# Side-chain swaps in a nanobody against a Shewanella PapB/FocB regulator

The target is a PapB/FocB family fimbrial expression transcriptional regulator from Shewanella: MTNPRQMNYLLPGGESEKRFELLLSRTKIRSEAVIGALREIYVNGLPQDRAAARFGLDKSNLSRDMSKLEEVAATVEAIKEIDYCHLSERKILRVPVPQINPIPVK

The starting binder is a nanobody: QVQLVESGGGLVQPGGSLRLSCAASGFTIREGNMTWVRQAPGKGPEWIATIITEYMIEYDDSTKGRFTISRDNAKNTLYLQMTSLKPEDTALYYCAKENYFASEYDVDSIAYRGPGTQVTVSS

In silico complex, binder last:
């Protein structure tokens, strides 16, 4: 039913513009048409076939670029998992931004 | 239809500053790969900077640190903030909407450009 070794970390129609742009910045994708199609898919929820047609893209090439963005998302999630373990193991307390010595309260 | 109209050029002394504007219509500027190019008389076009997203901004080394590309998506306007201007910055400056299908940073891949605004740096 599902592929247990494959996880999709990107949510079509459910990605924020900011998260999409950050993930995109870690790829070599620069084509305006490809970026537009990926934005429509992941931010706005347009189906892949319609995005490919709308931006004049080959479906196989678009699918390859979607996989590149998915790889970035997978790496981000792997980093977050490591960071969570580090915080748990270290019991790290948040340290406030250093302040100029406060005036004593009488 | 896509239109780009530059403004903000003029005569400025060396060391001065200017802010160029590029008003876009016919498309949403956030969705375009937006570029500033300049051309001095008798020379080929020279790429200055490209903004793809707020996290994907690239500059030519010769103007890096002095020129800043930005855009205001609400006003559909691209900007080039220029500081520490030099006589060699004298050129026609134009904005362009480009497509990277052929090659990265290749000014020949420009799909649309404006008529430009003249910047003259002279004592």
């Amino acid at each position: 039913m599902t592929n247990p070794r494959q996880m999709n970390y990107l949510l079509p129609g459910g990605e924020s513009e900011k998260r999409f742009e950050l993930l995109l910045s870690r790829t070599k994708i620069r084509s305006e048409a490809v970026i537009g199609a990926l934005r429509e898919i992941y931010v706005n929820g347009l189906p892949q076939d319609r995005a490919a047609a709308r931006f004049g893209l080959d479906k196989s090439n678009l699918s390859r670029d979607m996989s590149k963005l998915e790889e970035v998302a997978a790496t981000v999630e792997a980093i977050k998992e490591i960071d969570y373990c580090h915080l748990s193991e270290r019991k790290i307390l948040r340290v406030p931004v250093p302040q100029i010595n406060p005036i004593p309260v009488k | 239809q896509v239109q780009l109209v530059e403004s903000g050029g003029g005569l400025v002394q060396p060391g001065g500053s200017l802010r160029l504007s590029c008003a876009a219509s016919g498309f949403t500027i956030r969705e375009g790969n937006m570029t500033w190019v300049r051309q001095a008389p008798g020379k080929g076009p020279e790429w200055i900077a490209t903004i793809i997203t707020e996290y994907m901004i690239e500059y030519d080394d010769s103007t890096k640190g002095r020129f800043t590309i930005s855009r205001d998506n609400a006003k559909n306007t691209l900007y080039l903030q220029m500081t520490s201007l030099k006589p060699e910055d004298t050129a026609l400056y134009y904005c362009a909407k480009e497509n990277y299908f052929a090659s990265e940073y290749d000014v020949d891949s420009i799909a649309y450009r404006g008529p430009g605004t003249q910047v003259t740096v002279s004592s």

The site comprises a helical face of the target (E17, K18, E21, L22, L24, S25), a loop (I29, R30, S31), the following helix (E32, A33, I35, R39) and a patch formed by F55, G56 and L57. Nanobody numbering is sequential rather than by an antibody scheme. All structures and effects of swaps are inferred from computation, not measured. Each candidate is made from, and compared with, the best design so far, called the template.

## Around the target loop and its flanking helices

The first candidate combines N to T at position 33 with T to K at position 53. Binder N33, in CDR1, hydrogen-bonds to the backbone of target R30 and rests against target E32, bonding to it through its own backbone. Binder T53 touches target E21. Predicted binding is reduced, and no reliable pose emerges. Losing the asparagine's bond may matter, but the swaps cannot be separated.

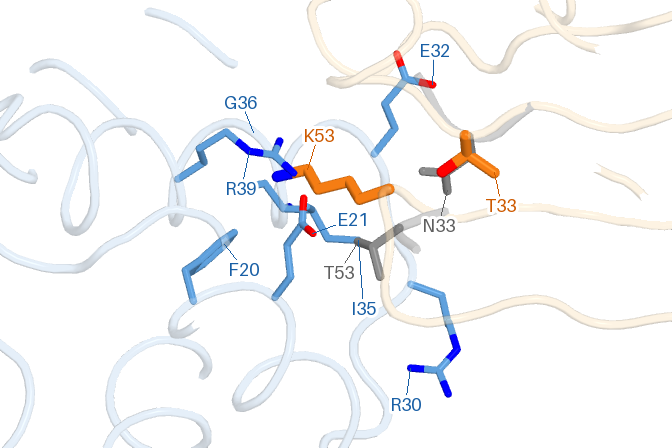
N to T at 33 and T to K at 53 on the template's pose, old side chains gray and new orange, with target residues including E21, R30 and E32 in blue. The close-ups each come from a single predicted structure, whose polar contacts are dashed; some don't hold up in repeat predictions, and the text doesn't count them.

In CDR3, Y to P at position 100 replaces a tyrosine that only grazes target S31. Computed binding goes up, and this becomes the template. P100 lies against target E32 and makes backbone hydrogen bonds to S31 and the main chain of E32 and A33, while binder F101 gains contact with target L57. Proline probably holds the loop in a shape suited to this pairing.

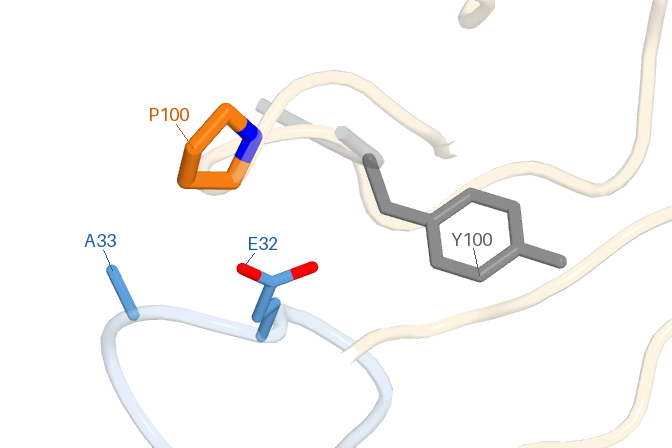
Y to P at 100 beside target E32 and A33, with the old binder laid onto the new pose.

R to H at position 30 comes with Y to L at position 55. Binder R30 forms a salt bridge with target E17, and binder Y55 covers target E21 and L22. Predicted binding is essentially unchanged, and the template stays. L55 keeps those contacts while H30 has no lasting partner, suggesting that leucine suffices and the salt bridge is dispensable.

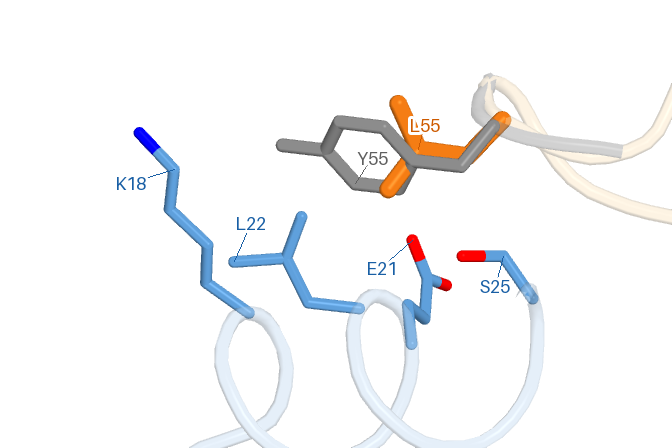
Y to L at 55, facing target K18, E21, L22 and S25.

The swap of N to H at position 33 alters only the residue bonded to target R30 and E32. It is predicted to be very harmful. The binder cannot be placed with confidence, perhaps because a ring cannot reproduce the compact amide's bonding geometry.

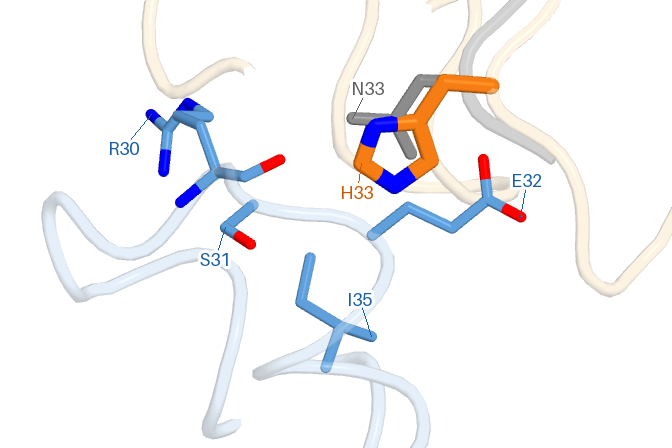
N to H at 33, with target R30, S31, E32 and I35.

## CDR2 at the end of the helical face

Binder M56 lies across target L24, S25 and R30, and M to G at position 56 removes its side chain. Computed binding goes down. Glycine makes no stable contact, although target R30 gains a salt bridge with binder E98 and a hydrogen bond to the backbone of binder A102. These apparently do not repay the lost packing.

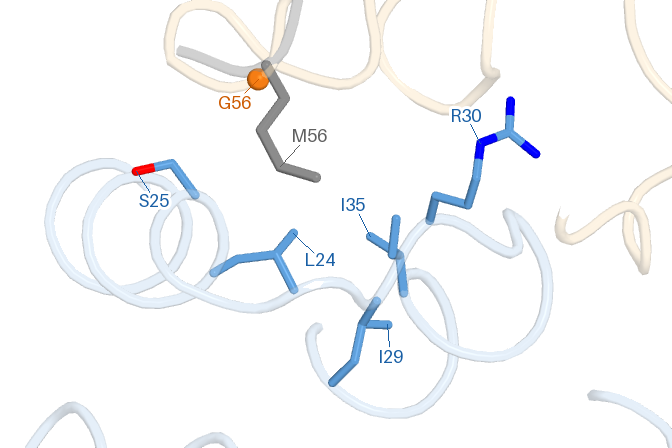
M to G at 56, near target L24, S25 and R30.

M to F at position 56 offers the same target residues an aromatic ring. The candidate is a poorer predicted binder. F56 retains methionine's partners, but packing is lost between binder N33 and target E32, and between binder I52 and target R30. The rigid ring may displace its neighbours where a flexible chain adapts.

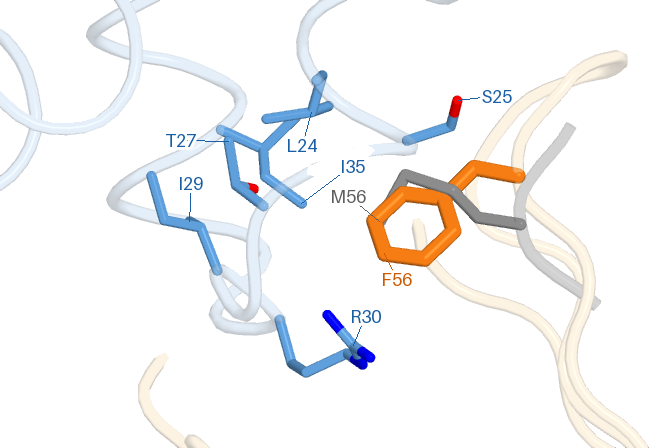
M to F at 56, against target L24, S25 and R30.

## CDR1 and CDR3 around target E32

E to H at position 98 changes a residue in marginal contact with target E32. Predicted binding is greatly reduced, and the pose becomes uncertain. So slight a contact does not explain the loss; the glutamate might instead support the shape of CDR3.

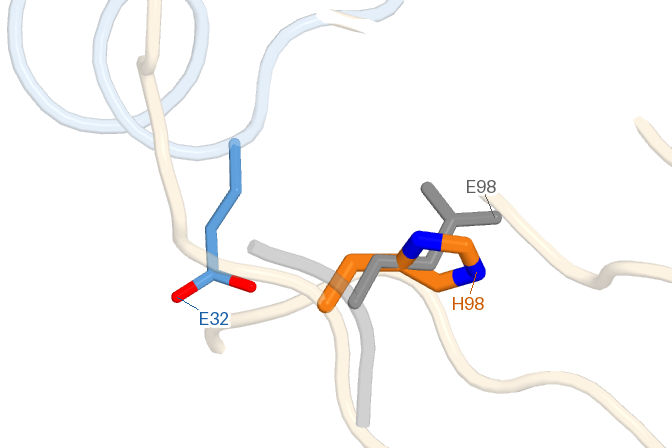
E to H at 98 on the template's pose, with target E32.

Binder G32 also just brushes target E32. Swapping G to S at position 32 is predicted to be helpful, and serine joins the template. Its contact is equally faint, so the interface offers no explanation, though serine may restrain the backbone beside binder N33.

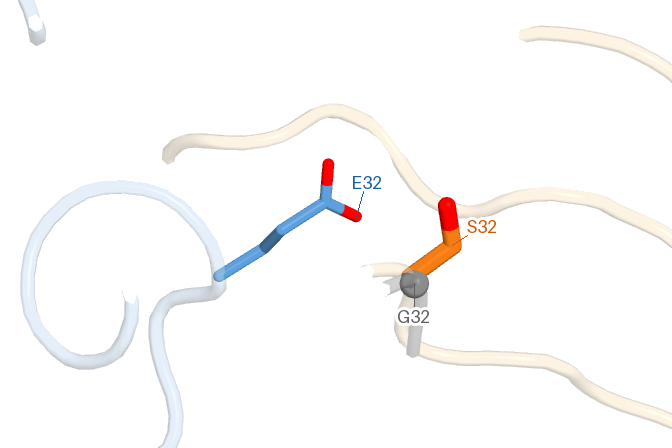
G to S at 32, near target E32.

The next candidate pairs Y to F at position 55 with P to H at position 100. Here binder Y55 touches target K18, E21 and L22, while P100 bonds to target S31, E32 and A33. Computed binding falls sharply. The phenylalanine keeps tyrosine's contacts. H100 touches and hydrogen-bonds to target E32, and binder E58 gains a salt bridge with target R30, but proline's backbone bonds disappear. That loss is the likelier cause, although neither swap is tested alone.

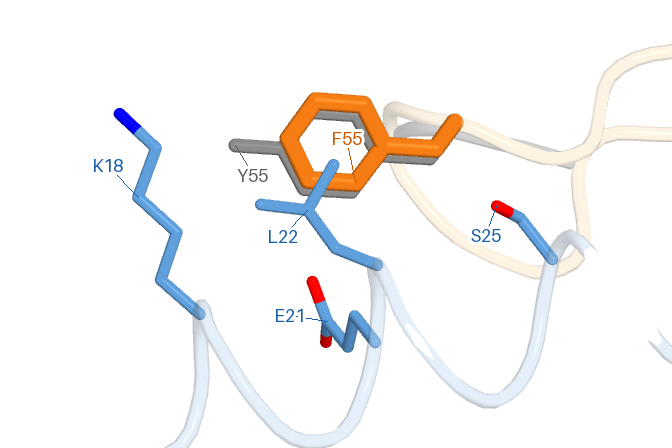
Y to F at 55, alongside target K18, E21, L22 and S25.

E to D at position 31 shortens an acid that scarcely reaches target E32. The swap is predicted to be harmless but brings no gain, and it is not kept. D31 is just as peripheral, as might be expected of a similar side chain with the same charge.

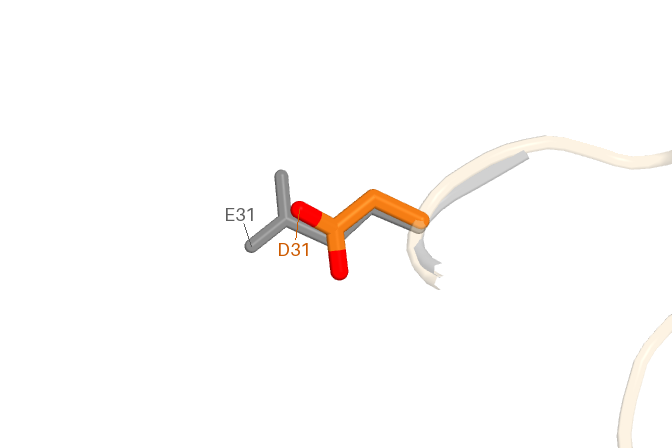
E to D at 31, with no target residue near enough to draw.

## The A33 and L57 patch and its surroundings

E to Y at position 31 is combined with F to Y at position 101. Binder E31 hardly meets target E32, whereas F101 sits on target A33 and L57. Predicted binding is improved, and both swaps enter the template. Y31 leans on target R39, Y101 keeps the ring's contacts and hydrogen-bonds to the backbone of target F55, and binder R30 gains a salt bridge with target E21. Either tyrosine, or both, could be responsible.

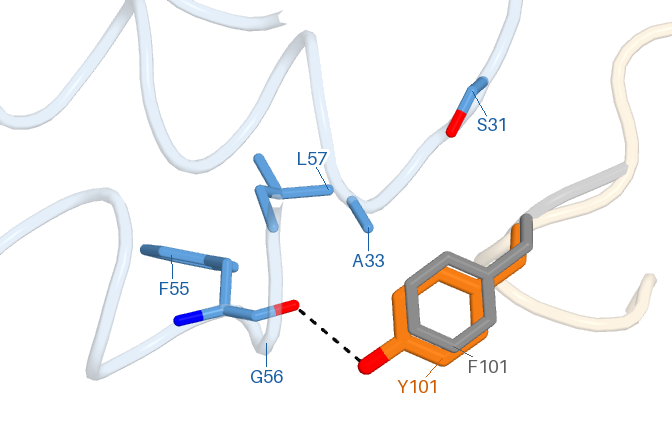
F to Y at 101, among target A33, F55 and L57.

Y to R at position 101 exchanges that ring on target A33 and L57 for a long, charged chain. The result is a poorer predicted binder. Arginine still bonds to the backbone of target F55 but loses the packing, implying that the bond alone is insufficient.

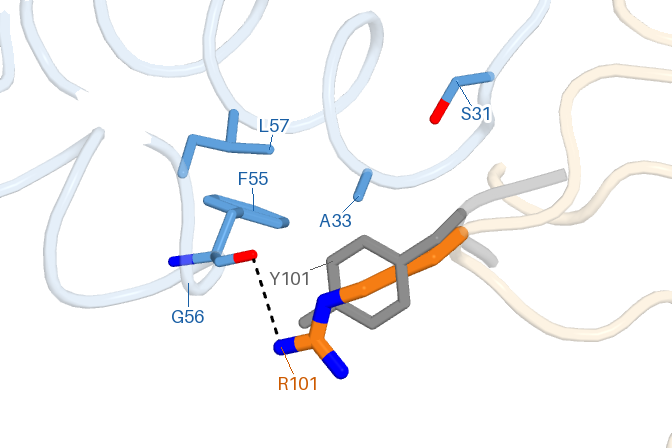
Y to R at 101, with target A33, F55 and L57.

With Y to T at position 101, the residue facing target A33, F55 and L57 keeps a hydroxyl on a much shorter side chain. Computed binding drops. Threonine merely skims target S31 and is probably too short to reach the patch.

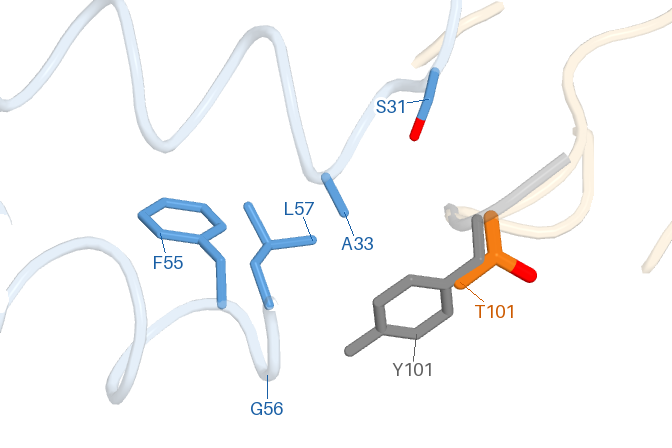
Y to T at 101, near target S31, A33, F55 and L57.

A to F at position 102 enlarges a residue lightly touching target R30, S31 and E32. This is predicted to be harmful. The ring finds no consistent target contact, possibly because there is room beside the loop only for something small.

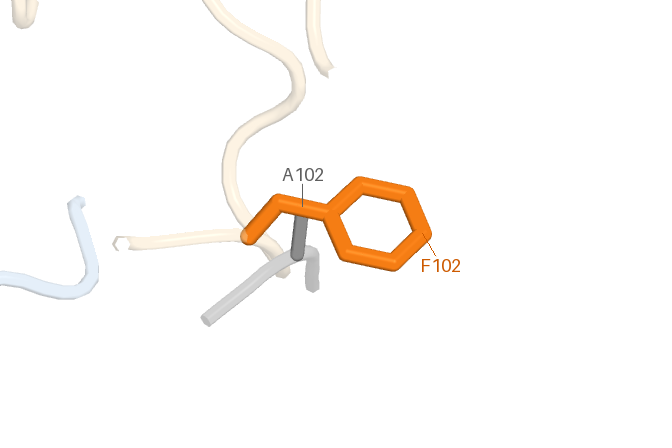
A to F at 102, with no target residue within drawing range.

P to K at position 100 is joined by Y to I at position 105. The proline bonds to target S31, E32 and A33, and the tyrosine rests on target R30. Predicted binding is reduced. K100 only grazes target E32 and A33, I105 has no stable partner, and binder Y101 loses its packing and hydrogen bond. CDR3 seems to loosen, though the share of each swap is unknown.

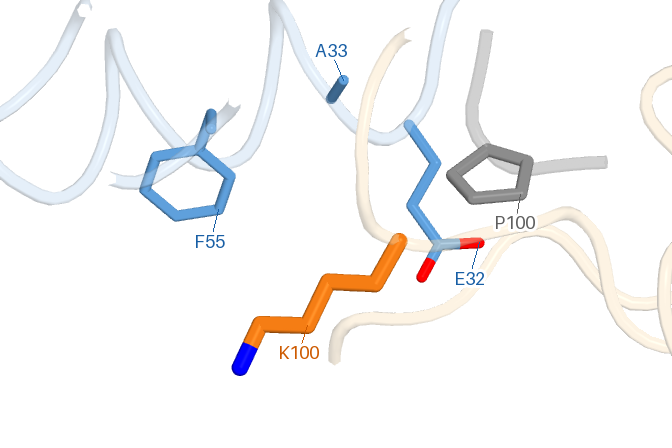
P to K at 100, beside target E32, A33 and F55.

## The central loop and the patches on either side

Another candidate carries N to Y at position 33 and E to L at position 98. Binder N33 bonds to target R30 and E32, while E98 is barely within reach of E32. It is a far poorer predicted binder. Y33 bonds to the backbone of target R30 and S31 and touches both, along with E32 and I35, while L98 stays marginal. However, the pose shifts and binder I52 leaves target R30. Tyrosine's bulk may force the move, and losing E98 may also contribute.

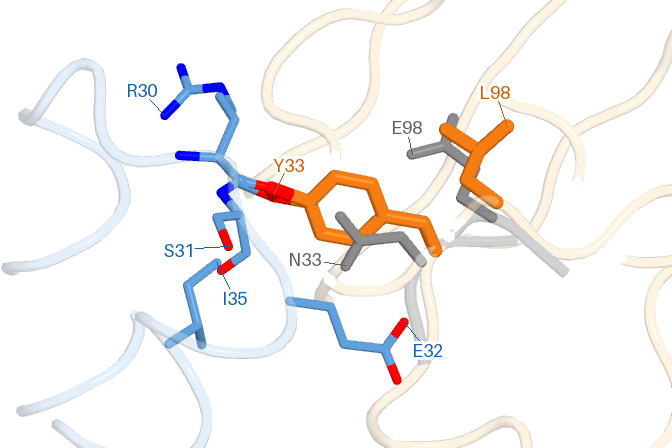
N to Y at 33 and E to L at 98, with target R30, S31, E32 and I35.

Y to N at position 101 puts a small amide where tyrosine spans target A33, L57 and the F55 backbone. Computed binding declines. N101 only brushes target S31 and A33, and binder Y105 loses contact with target R30. Asparagine presumably lacks both the reach and the nonpolar surface for this patch.

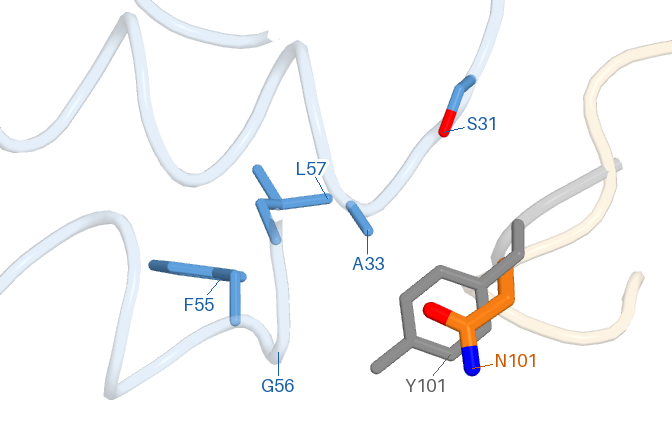
Y to N at 101, facing target S31, A33, F55 and L57.

M to N at position 56 makes the residue on target L24, S25 and R30 shorter and polar. Predicted binding is strongly reduced. N56 scarcely touches target I29. Target R30 gains a salt bridge with binder E98 and contact with V107 but loses Y105, and binder N33 no longer packs against target E32. An amide is probably costly to bury near a leucine, which could explain a larger loss than with glycine.

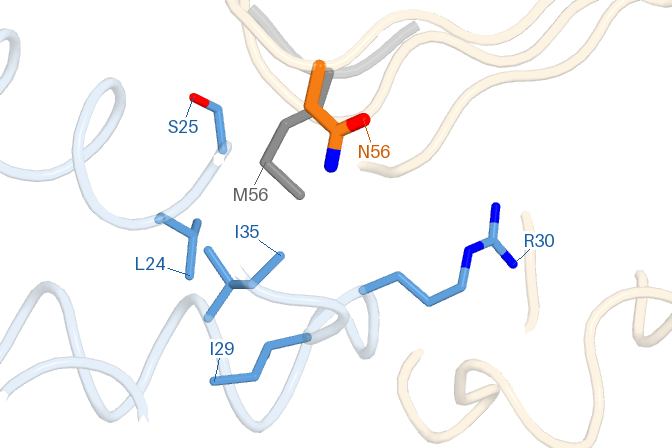
M to N at 56, near target L24, S25, I29 and R30.

## The interface as a whole

The best design carries E to Y at position 31, G to S at position 32, Y to P at position 100 and F to Y at position 101. It is a far better predicted binder than the start, and its interface is modelled with moderate confidence.

Its sequence is: QVQLVESGGGLVQPGGSLRLSCAASGFTIRYSNMTWVRQAPGKGPEWIATIITEYMIEYDDSTKGRFTISRDNAKNTLYLQMTSLKPEDTALYYCAKENPYASEYDVDSIAYRGPGTQVTVSS

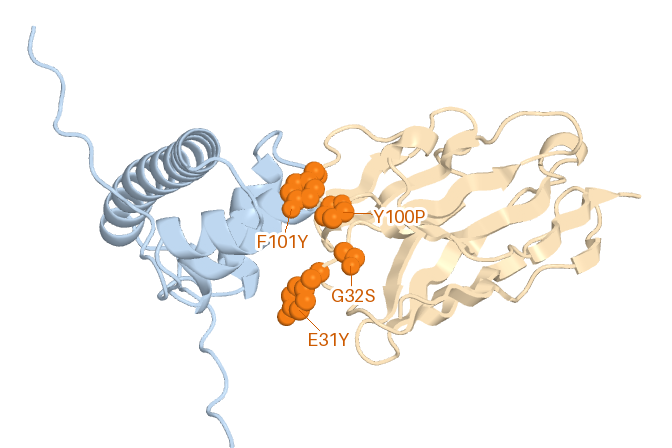
The final complex, target pale blue and binder pale orange, with side chains that differ from the start as orange spheres.

The predictions favor a binder that meets the target's loop and the start of the next helix through backbone hydrogen bonds, with proline at binder position 100 and asparagine at 33. On either side they favor nonpolar packing: a flexible methionine at 56 against target L24, S25 and R30, and an aromatic ring at 101 against target A33 and L57, where tyrosine also reaches the F55 backbone. Binder S32, E98 and a small residue at 102 are preferred despite little direct contact. Binder Y31 and Y105 add packing, though neither is tested alone, and binder positions 30 and 55 appear more tolerant.

The predictions argue against rings at binder positions 33, 56 and 102, short or polar residues at 56, nonaromatic residues at 101, and replacing E98 or P100. New contacts elsewhere are not expected to compensate when the backbone bonds or their flanking packing are disturbed.